Target, the archaeal large ribosomal subunit protein uL29: MVLLRNSEIMEMSEKVMQEKLIEMRKELLTEYTKLSAGGVAENAGKLSEMKKTIARIKTIGGIKGYKING

Starting antibody Fv: VH: EVQLQQSGAELVRAGSSVKMSCKASGYTFTKHDMNWVKQRPGQGLEWIGYINPKDGDTKYNEKFKGKTTLTVDKSSSTAYMQLRSLTSEDSAVYFCAREKITGVSLFFDYWGQGTTLTVSS VL: DISMTQGTSSLSARLGDRVTISCRASQDIGKNLNWYQQKPDGTVSLLIYYASRLQSGVPSRFSGSGSGTDYSLTISTLEQEDIATYFCQQTHRSSYTFGGGTKLEIK

Modelled complex:
């Protein structure tokens, strides 16, 4: 599962990237909530890929000089 | 058809406040941030700020902080801009513009017709 | 703030001419550059977004190009209805800034 390509992240404006980061963090929180409620865990690959995507956004945002919070 | 209908021209005294409106139709009001833009006579365009109509969250151009308050009324699909402590420098045409995000890009795809504000001393 | 410079504030051209309007950003804006048209009656409409993408309903004689700091809007064959002022805008970072505008006239 590839959530966002690096080329797509590199093309984003500051607001677009900020909104995507918020969206990704909300999705990550939802997955953790499923696990803590004793539900069927999404596979470890999905959680891992979500975390990697967040890290890529933050790294690329830093390279571009953006102020990205989240 | 997307439309942004702005309130009519205003003539107001310096030192007072004014509140103008931008009524949206033809789309889901809460799905697009609303931006406001100032144009002084014979001059270019200046971004004032935006409001997220879903939760009322705002961002302002630093130049307009303290001068401007953006609000929305979701029930009437209407955005408002209030300008306070008016001076002759506030005499301008003010536009509302709908923000759209497509993939990586952000732009203003529909504009209101503008509201002319004249501040008299 | 990212300043946007349109090198020509006023431009005269004949009907049928190819017209190019330039816009330069004070820093790399990653193609986050839009073009707007303001007609003489004051109405504003979007022409081009993301440097080169044509907005729906805009005639194909309009095109945009550029990357980094240098951008242009081209009208391949100037028509009477293209009499307007043209503004570039960056949306790379807020505050979203506009160029000073280029007023296009028929001579």
């Amino acid at each position: 599962m590839v959530l966002l390509r690096n080329s797509e992240i590199m093309e984003m404006s500051e607001k677009v990237m900020q909104e995507k980061l918020i969206e990704m963090r909300k999705e990550l929180l939802t997955e953790y909530t499923k696990l803590s409620a004793g539900g069927v865990a999404e596979n470890a690959g999905k959680l891992s890929e979500m975390k990697k995507t967040i890290a890529r956004i933050k790294t690329i945002g830093g390279i571009k000089g953006y102020k990205i919070n989240g | 058809e997307v439309q942004l209908q702005q309130s009519g021209a205003e003539l107001v005294r310096a030192g007072s406040s004014v509140k103008m409106s931008c009524k949206a139709s033809g789309y889901t009001f809460t799905k697009h941030d609303m931006n406001w833009v100032k144009q002084r006579p014979g001059q270019g365009l200046e971004w004032i700020g935006y409001i997220n109509p879903k939760d009322g969250d705002t961002k302002y151009n630093e130049k307009f902080k303290g001068k401007t308050t953006l609000t929305v009324d979701k029930s009437s699909s209407t955005a408002y801009m209030q300008l306070r402590s008016l001076t002759s420098e506030d005499s301008a045409v003010y536009f509302c513009a709908r923000e759209k995000i497509t993939g990586v890009s952000l732009f203003f795809d529909y504009w209101g017709q503008g509201t002319t504000l004249t501040v008299s001393s | 703030d990212i300043s946007m410079t349109q090198g020509t504030s006023s431009l005269s051209a004949r009907l049928g001419d190819r017209v190019t309007i330039s816009c330069r950003a004070s820093q790399d804006i990653g193609k986050n550059l839009n073009w707007y048209q303001q007609k003489p009656d004051g109405t504003v409409s979007l022409l081009i977004y993301y440097a080169s993408r044509l907005q729906s309903g805009v005639p194909s004689r309009f095109s945009g190009s550029g990357s980094g700091t240098d951008y242009s809007l081209t009208i391949s064959t100037l028509e009477q209805e293209d009499i307007a002022t043209y503004f570039c805008q960056q949306t790379h970072r807020s505050s979203y800034t506009f160029g000073g505008g280029t007023k296009l006239e028929i001579k």

The site comprised helical residues Glu8, Glu11, Glu14, Lys15, Val16, Glu19 and Lys64 and loop residues Met12, Ser13, Gly65 and Tyr66. Binder positions are marked HC (heavy chain) or LC (light chain) and numbered sequentially along each chain; unmarked residues belong to the target. Nothing was made or assayed, and all structures and binding effects are predictions. Each step was compared with the baseline, the best design up to that point, initially the starting Fv.

Step 1 combined HC Y50L+L106Y with LC N32W. HC Tyr50 and HC Leu106 had packed against Lys15, and LC Asn32 against Ser13. The combination was likely a major setback for predicted binding. No reliable pose emerged. Removing an aromatic neighbour of Lys15 while adding bulk elsewhere may have spoiled the fit.

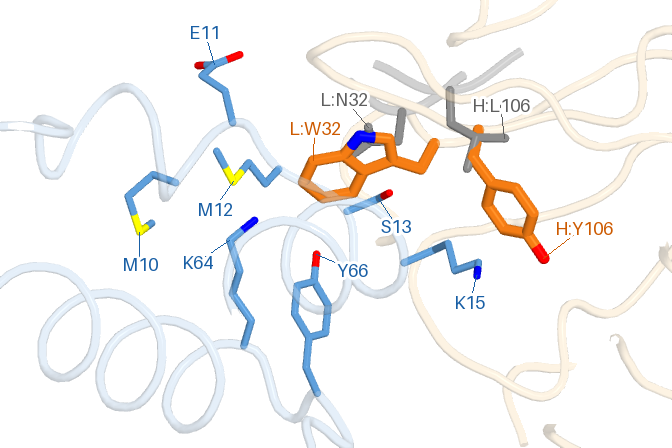
LC N32W and HC L106Y near Met12, Ser13 and Lys15, with old side chains gray, new ones orange and target residues blue. Each close-up shows one of several predicted models, with close polar atoms joined by dashes; a bond that most other predictions lack is treated as absent in the text.

Step 2 made HC G103A and LC G30E+Y50F. HC Gly103 had grazed Val16, LC Gly30 had grazed Glu11, and LC Tyr50 had rested against Glu11. The variant was predicted to lose much of its affinity. Its placement was uncertain, but a carboxylate near Glu11 could have been repelled, and replacing glycines could have strained the loops.

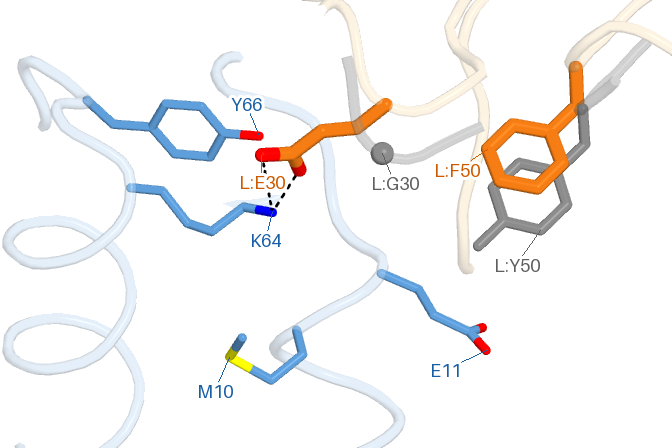
LC G30E+Y50F near Met10, Glu11, Lys64 and Tyr66.

Step 3 paired HC Y50K+G103A with LC R93L. The HC residues had contacted Lys15 and, faintly, Val16. LC Arg93 had packed on Glu14 and Tyr66, formed a salt bridge with Glu14 and hydrogen-bonded to the Gly65 backbone. Carrying these substitutions, the binder was predicted to bind far worse. The complex could not be modelled with confidence; a new positive charge beside Lys15 was one plausible cause.

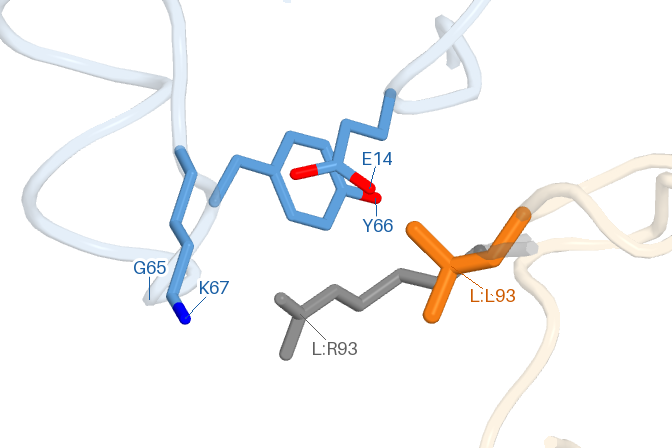
LC R93L near Glu14, Gly65 and Tyr66.

Step 4 introduced HC Y50S+E99D+V104S. HC Tyr50 and HC Glu99 had flanked Lys15, the latter through a salt bridge, while HC Val104 had lain against Glu11 and Met12. The computed affinity was severely compromised. No dependable pose was found. Every replacement was smaller, which may have left the interface too loosely packed.

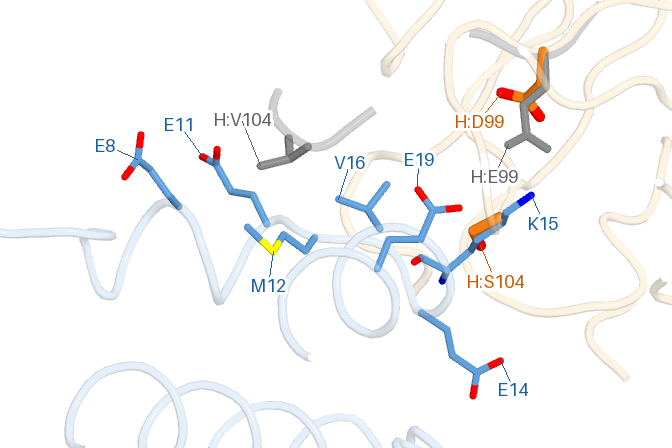
HC E99D+V104S, overlaid on the baseline pose, near Glu11, Met12 and Lys15.

Step 5 made HC S105A and LC H92Y+R93K. HC Ser105 had brushed Val16. LC His92 had packed on and hydrogen-bonded to Tyr66 and shared a backbone hydrogen bond with Glu14, while LC Arg93 had reached Glu14, Gly65 and Tyr66. With these substitutions, the binder was expected to bind less tightly. Its position was unresolved, so contacts offered no explanation.

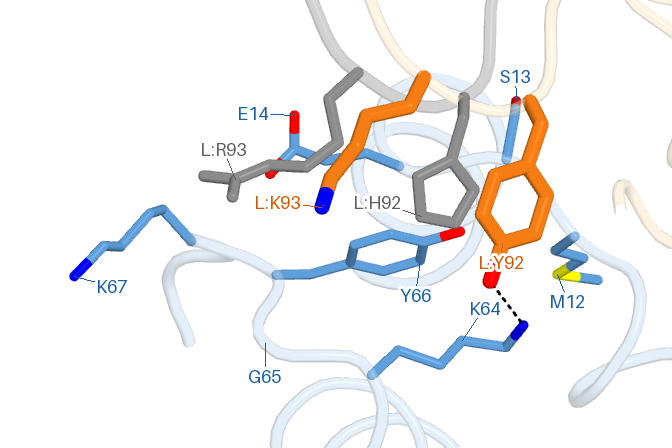
LC H92Y+R93K near Glu14, Lys64, Gly65 and Tyr66.

Step 6 combined HC V104G with LC H92L+S94G. HC Val104 had covered Glu11 and Met12, LC His92 had engaged Glu14 and Tyr66, and LC Ser94 had skimmed Glu14. In the computational screen, the set was predicted to leave binding about unchanged, and it was not kept. HC Gly104 only grazed Ser13 and Val16, and LC Gly94 still skimmed Glu14. LC Leu92 lost Tyr66 but retained the backbone bond to Glu14, suggesting that these side-chain contacts contributed little at this stage.

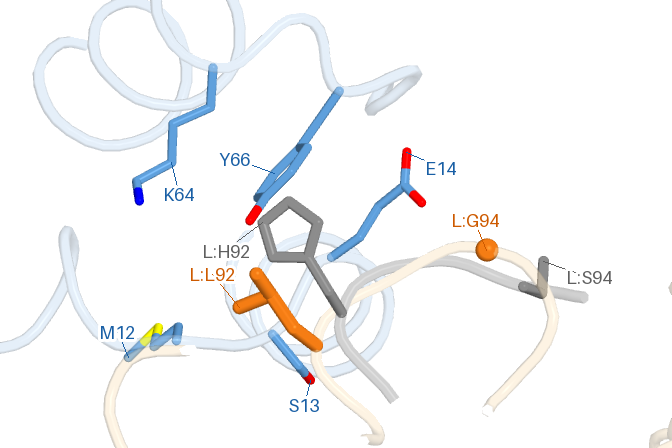
LC H92L+S94G near Ser13, Glu14 and Tyr66.

Step 7 made HC V104H+L106S and LC R93N, replacing residues that had contacted Glu11 and Met12, Lys15, and Glu14, Gly65 and Tyr66, respectively. The predicted effect was likely a wash, and the baseline stood. HC Ser106 made no persistent contact, and LC Asn93 only brushed Glu14. However, HC His104 packed on Glu11 and gained a backbone hydrogen bond with Ser13, and LC Ser94 gained one with Glu14, perhaps offsetting the losses.

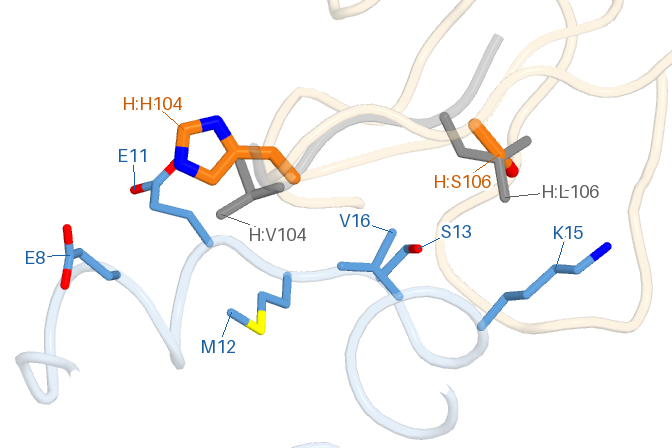
HC V104H+L106S near Glu11, Met12, Ser13 and Lys15.

Step 8 paired HC S105G with LC H92F+R93Y. HC Ser105 had lightly touched Val16, and both LC residues had engaged Glu14 and Tyr66. The variant was predicted to keep roughly the baseline affinity and was not adopted. HC Gly105 still grazed Val16, LC Tyr93 found no stable partner, and LC Phe92 lay against Glu11, Met12 and Ser13. That packing, with new HC Ile101 contacts to Lys15 and Glu19, may have compensated for the lost polar bonds.

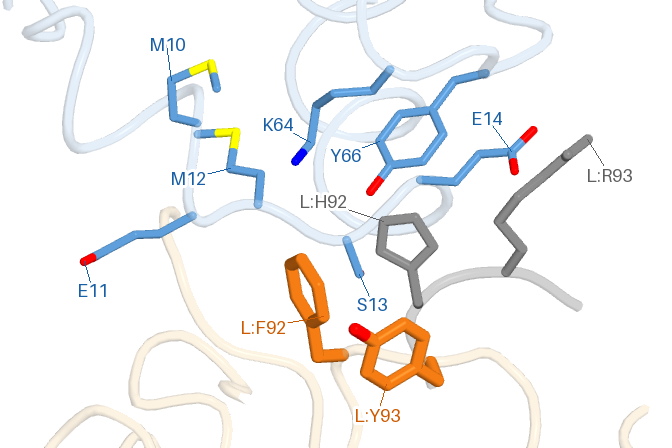
LC H92F+R93Y near Glu11, Met12, Ser13, Glu14 and Tyr66.

Step 9 made HC E99R+L106M and LC H92Y. Both HC residues had packed on Lys15, HC Glu99 also pairing with its charge, and LC His92 had bonded to Glu14 and Tyr66. Carrying this set, the binder was computed to bind far worse. No convincing pose resulted. Charge reversal at HC 99 probably turned attraction to Lys15 into repulsion.

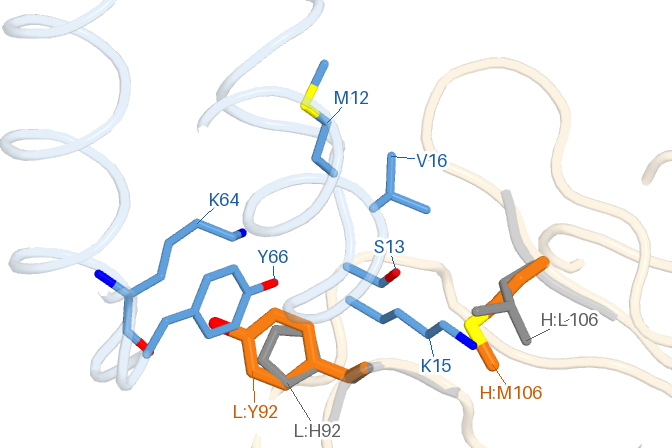
LC H92Y and HC L106M, overlaid on the baseline pose, near Lys15, Val16 and Tyr66.

Step 10 introduced HC D33N+E99N+V104L. Both acidic residues had formed salt bridges with Lys15 while lying near the like-charged Glu19, and HC Val104 had packed on Glu11 and Met12. The predicted affinity was heavily compromised. The binder could not be placed reliably. Neutral amides would have relieved repulsion from Glu19, but losing the charge partners of Lys15 presumably cost more.

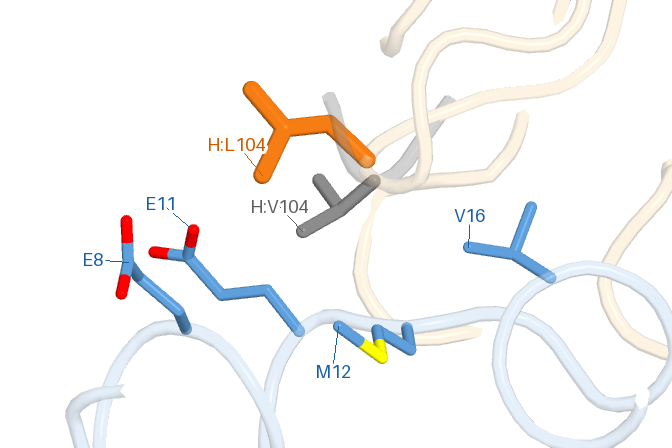
HC V104L, overlaid on the baseline pose, near Glu8, Glu11, Met12 and Val16.

Step 11 made HC V104T+L106N+F108L. HC Val104 had contacted Glu11 and Met12, HC Leu106 had contacted Lys15, and HC Phe108 had lacked a steady partner. With these substitutions, the binder was expected to bind much more tightly, and the variant became the baseline. HC Thr104 preserved the packing and added a backbone hydrogen bond with Ser13. HC Asn106 hydrogen-bonded to Ser13 and packed on Val16, while HC Leu108 made no lasting contact. LC Ser94 gained hydrogen bonds to Glu14, although LC Tyr50 left Glu11. Compact polar residues apparently suited the surface around Ser13, but no substitution could be credited alone.

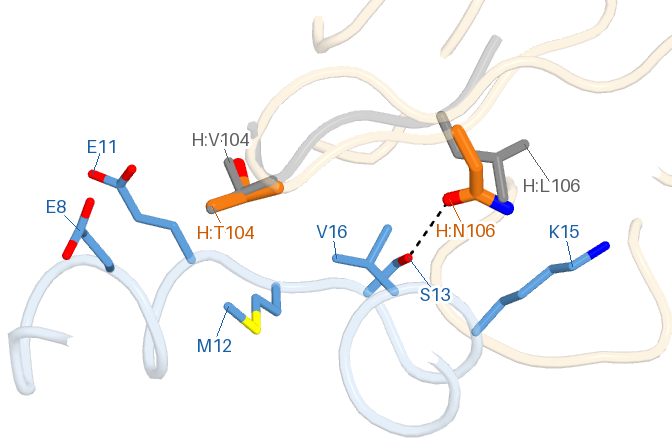
HC V104T+L106N near Glu11, Met12, Ser13, Lys15 and Val16.

Step 12 combined HC N106L with LC H92I+R93E. HC Asn106 had engaged Ser13 and Val16, and both LC residues had contacted Glu14 and Tyr66, LC Arg93 also reaching Gly65. In the screen, the set was predicted to weaken binding greatly. HC Leu106 returned to Lys15, LC Ile92 kept only the backbone bond to Glu14, and LC Glu93 only hydrogen-bonded to Tyr66. Losing the side-chain bond to Ser13 and placing an acid near Glu14 may both have contributed.

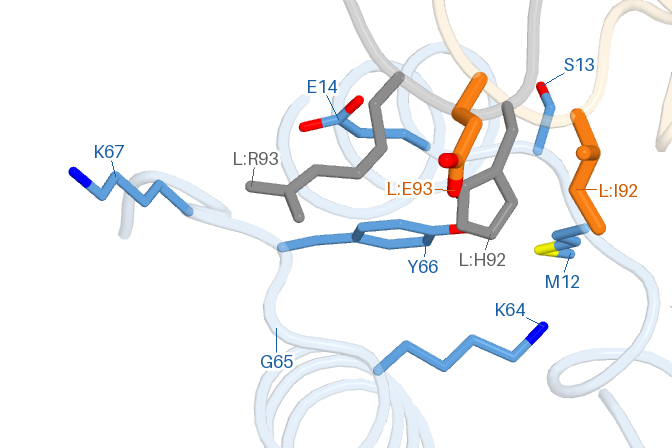
LC H92I+R93E near Glu14, Gly65 and Tyr66.

Step 13 made HC E99D and LC N32Y+H92T, at residues that had contacted Lys15, Ser13, and Glu14 and Tyr66, respectively. The combination was likely a large setback for modelled binding. HC Asp99 kept the salt bridge, and LC Tyr32 packed on Met12 and Ser13 and bonded to the Glu11 and Met12 backbones. However, LC Thr92 lost Tyr66, and HC Thr104 and HC Asn106 lost their packing, suggesting that the larger ring at LC 32 had displaced CDR-H3.

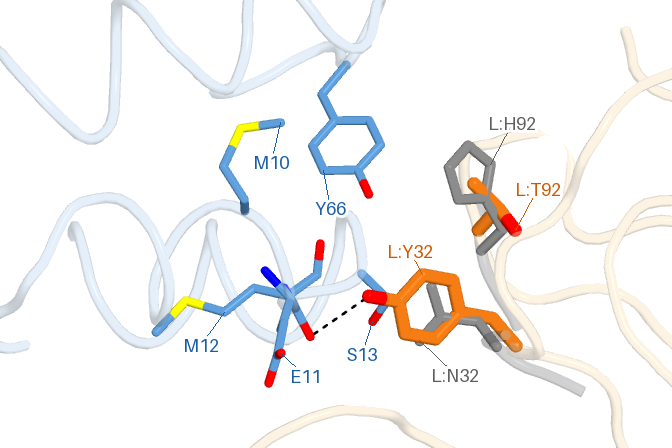
LC N32Y+H92T near Glu11, Met12, Ser13 and Tyr66.

Step 14 introduced LC G30H+H92F+R93K. LC Gly30 had made no steady contact in this baseline, whereas LC His92 and LC Arg93 had engaged Glu14 and Tyr66, the arginine also bonding to Gly65. The variant was predicted to gain affinity and became the baseline. LC Phe92 kept the backbone bond to Glu14 and packed on Lys64 and Tyr66, and LC His30 grazed Lys64. LC Lys93 retained only Tyr66 packing, while LC Ser94 added a hydrogen bond to the Lys15 backbone. Broader aromatic packing may have outweighed the lost salt bridge, although LC H92F had brought no predicted gain in the setting of step 8.

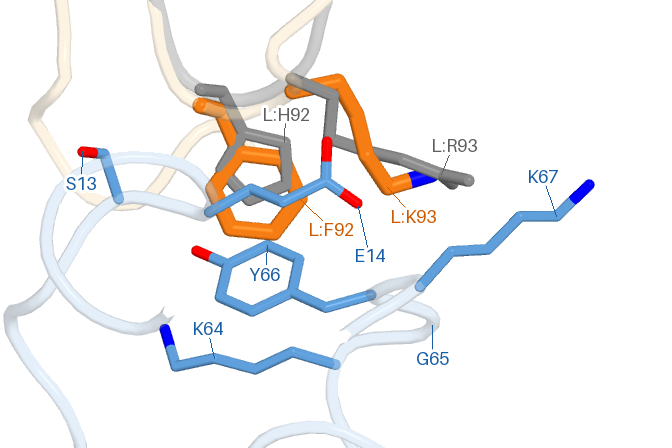
LC H92F+R93K near Glu14, Lys64, Gly65 and Tyr66.

Step 15 paired HC D33E with LC N32L+S94R. HC Asp33 had formed a salt bridge with Lys15, LC Asn32 had rested on Ser13, and LC Ser94 had hydrogen-bonded to Glu14 and the Lys15 backbone. Carrying these substitutions, the binder was predicted to bind much worse. No trustworthy pose was obtained. An arginine at LC 94 may have been too large to replace the close serine bonds.

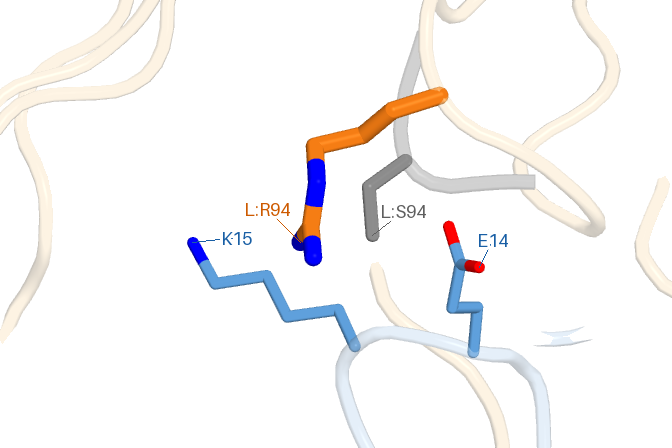
LC S94R, overlaid on the baseline pose, near Glu14 and Lys15.

Step 16 made HC E99W+S105I and LC F92M. HC Glu99 had paired with Lys15, HC Ser105 had brushed Val16, and LC Phe92 had covered Lys64 and Tyr66 and bonded to Glu14. The computed affinity was strongly compromised. HC Trp99 packed on Lys15 without a salt bridge, HC Ile105 still only brushed Val16, and LC Met92 kept just the backbone bond. HC Thr104 also lost Glu11 and Ser13, so the added bulk may have shifted CDR-H3.

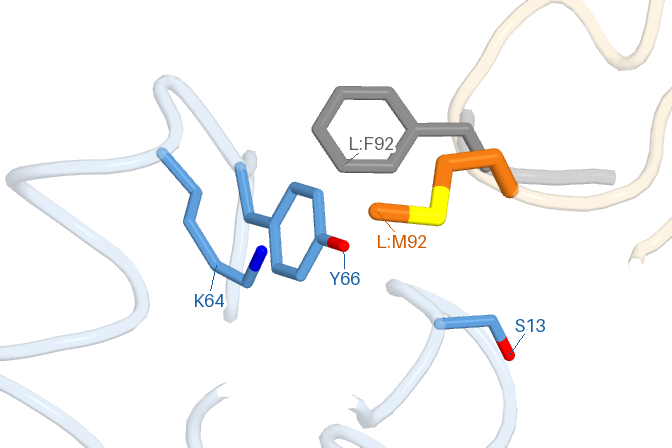
LC F92M near Ser13, Lys64 and Tyr66.

Step 17 combined HC E99V with LC Y50R+Y96F. HC Glu99 had formed its salt bridge with Lys15, LC Tyr50 had packed on Glu11 in this baseline, and LC Tyr96 had skimmed Lys15. With this set, the binder was expected to bind far less tightly. The pose was indeterminate, but valine could not have balanced the Lys15 charge, a plausible contributor.

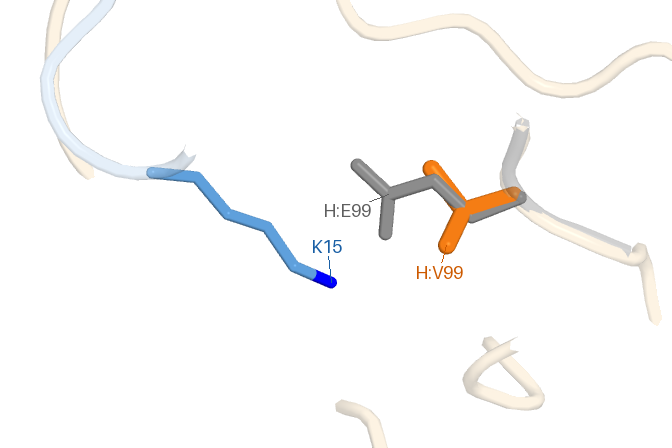
HC E99V, overlaid on the baseline pose, near Lys15.

The best design was that of step 14, carrying HC V104T+L106N+F108L and LC G30H+H92F+R93K. It was predicted to bind far better than the starting Fv, with moderate confidence in the modelled interface.

Final sequence: VH: EVQLQQSGAELVRAGSSVKMSCKASGYTFTKHDMNWVKQRPGQGLEWIGYINPKDGDTKYNEKFKGKTTLTVDKSSSTAYMQLRSLTSEDSAVYFCAREKITGTSNFLDYWGQGTTLTVSS VL: DISMTQGTSSLSARLGDRVTISCRASQDIHKNLNWYQQKPDGTVSLLIYYASRLQSGVPSRFSGSGSGTDYSLTISTLEQEDIATYFCQQTFKSSYTFGGGTKLEIK

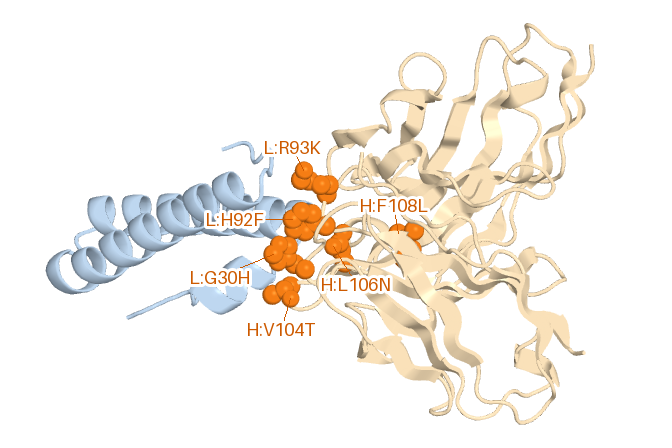
The final complex, with the target pale blue, the binder pale orange and side chains differing from the start as orange spheres.

Because substitutions were always made in groups, preferences at single positions remained inferences. The predictions favored surrounding Lys15 with the acids HC Asp33 and HC Glu99 and the aromatic HC Tyr50. Every variant altering any of these fared far worse, even when charge was conserved. Along Glu11 to Val16, they favored compact polar residues that combined hydrogen bonding with packing or a close fit: HC Thr104 and HC Asn106 at Ser13, and LC Ser94 at Glu14 and Lys15. HC Ile101 supplied nonpolar contact with Val16. At Lys64 and Tyr66, they favored phenylalanine at LC 92, with its backbone bonded to Glu14 and lysine beside it at LC 93; a salt bridge from that position to Glu14 appeared dispensable.

The changes to avoid, judged by the sets in which they appeared, were positive charge beside Lys15, new acids near Glu11 or Glu14, larger side chains at LC 32 or LC 94, tyrosine at LC 92, and replacement of HC Gly103 or LC Tyr50.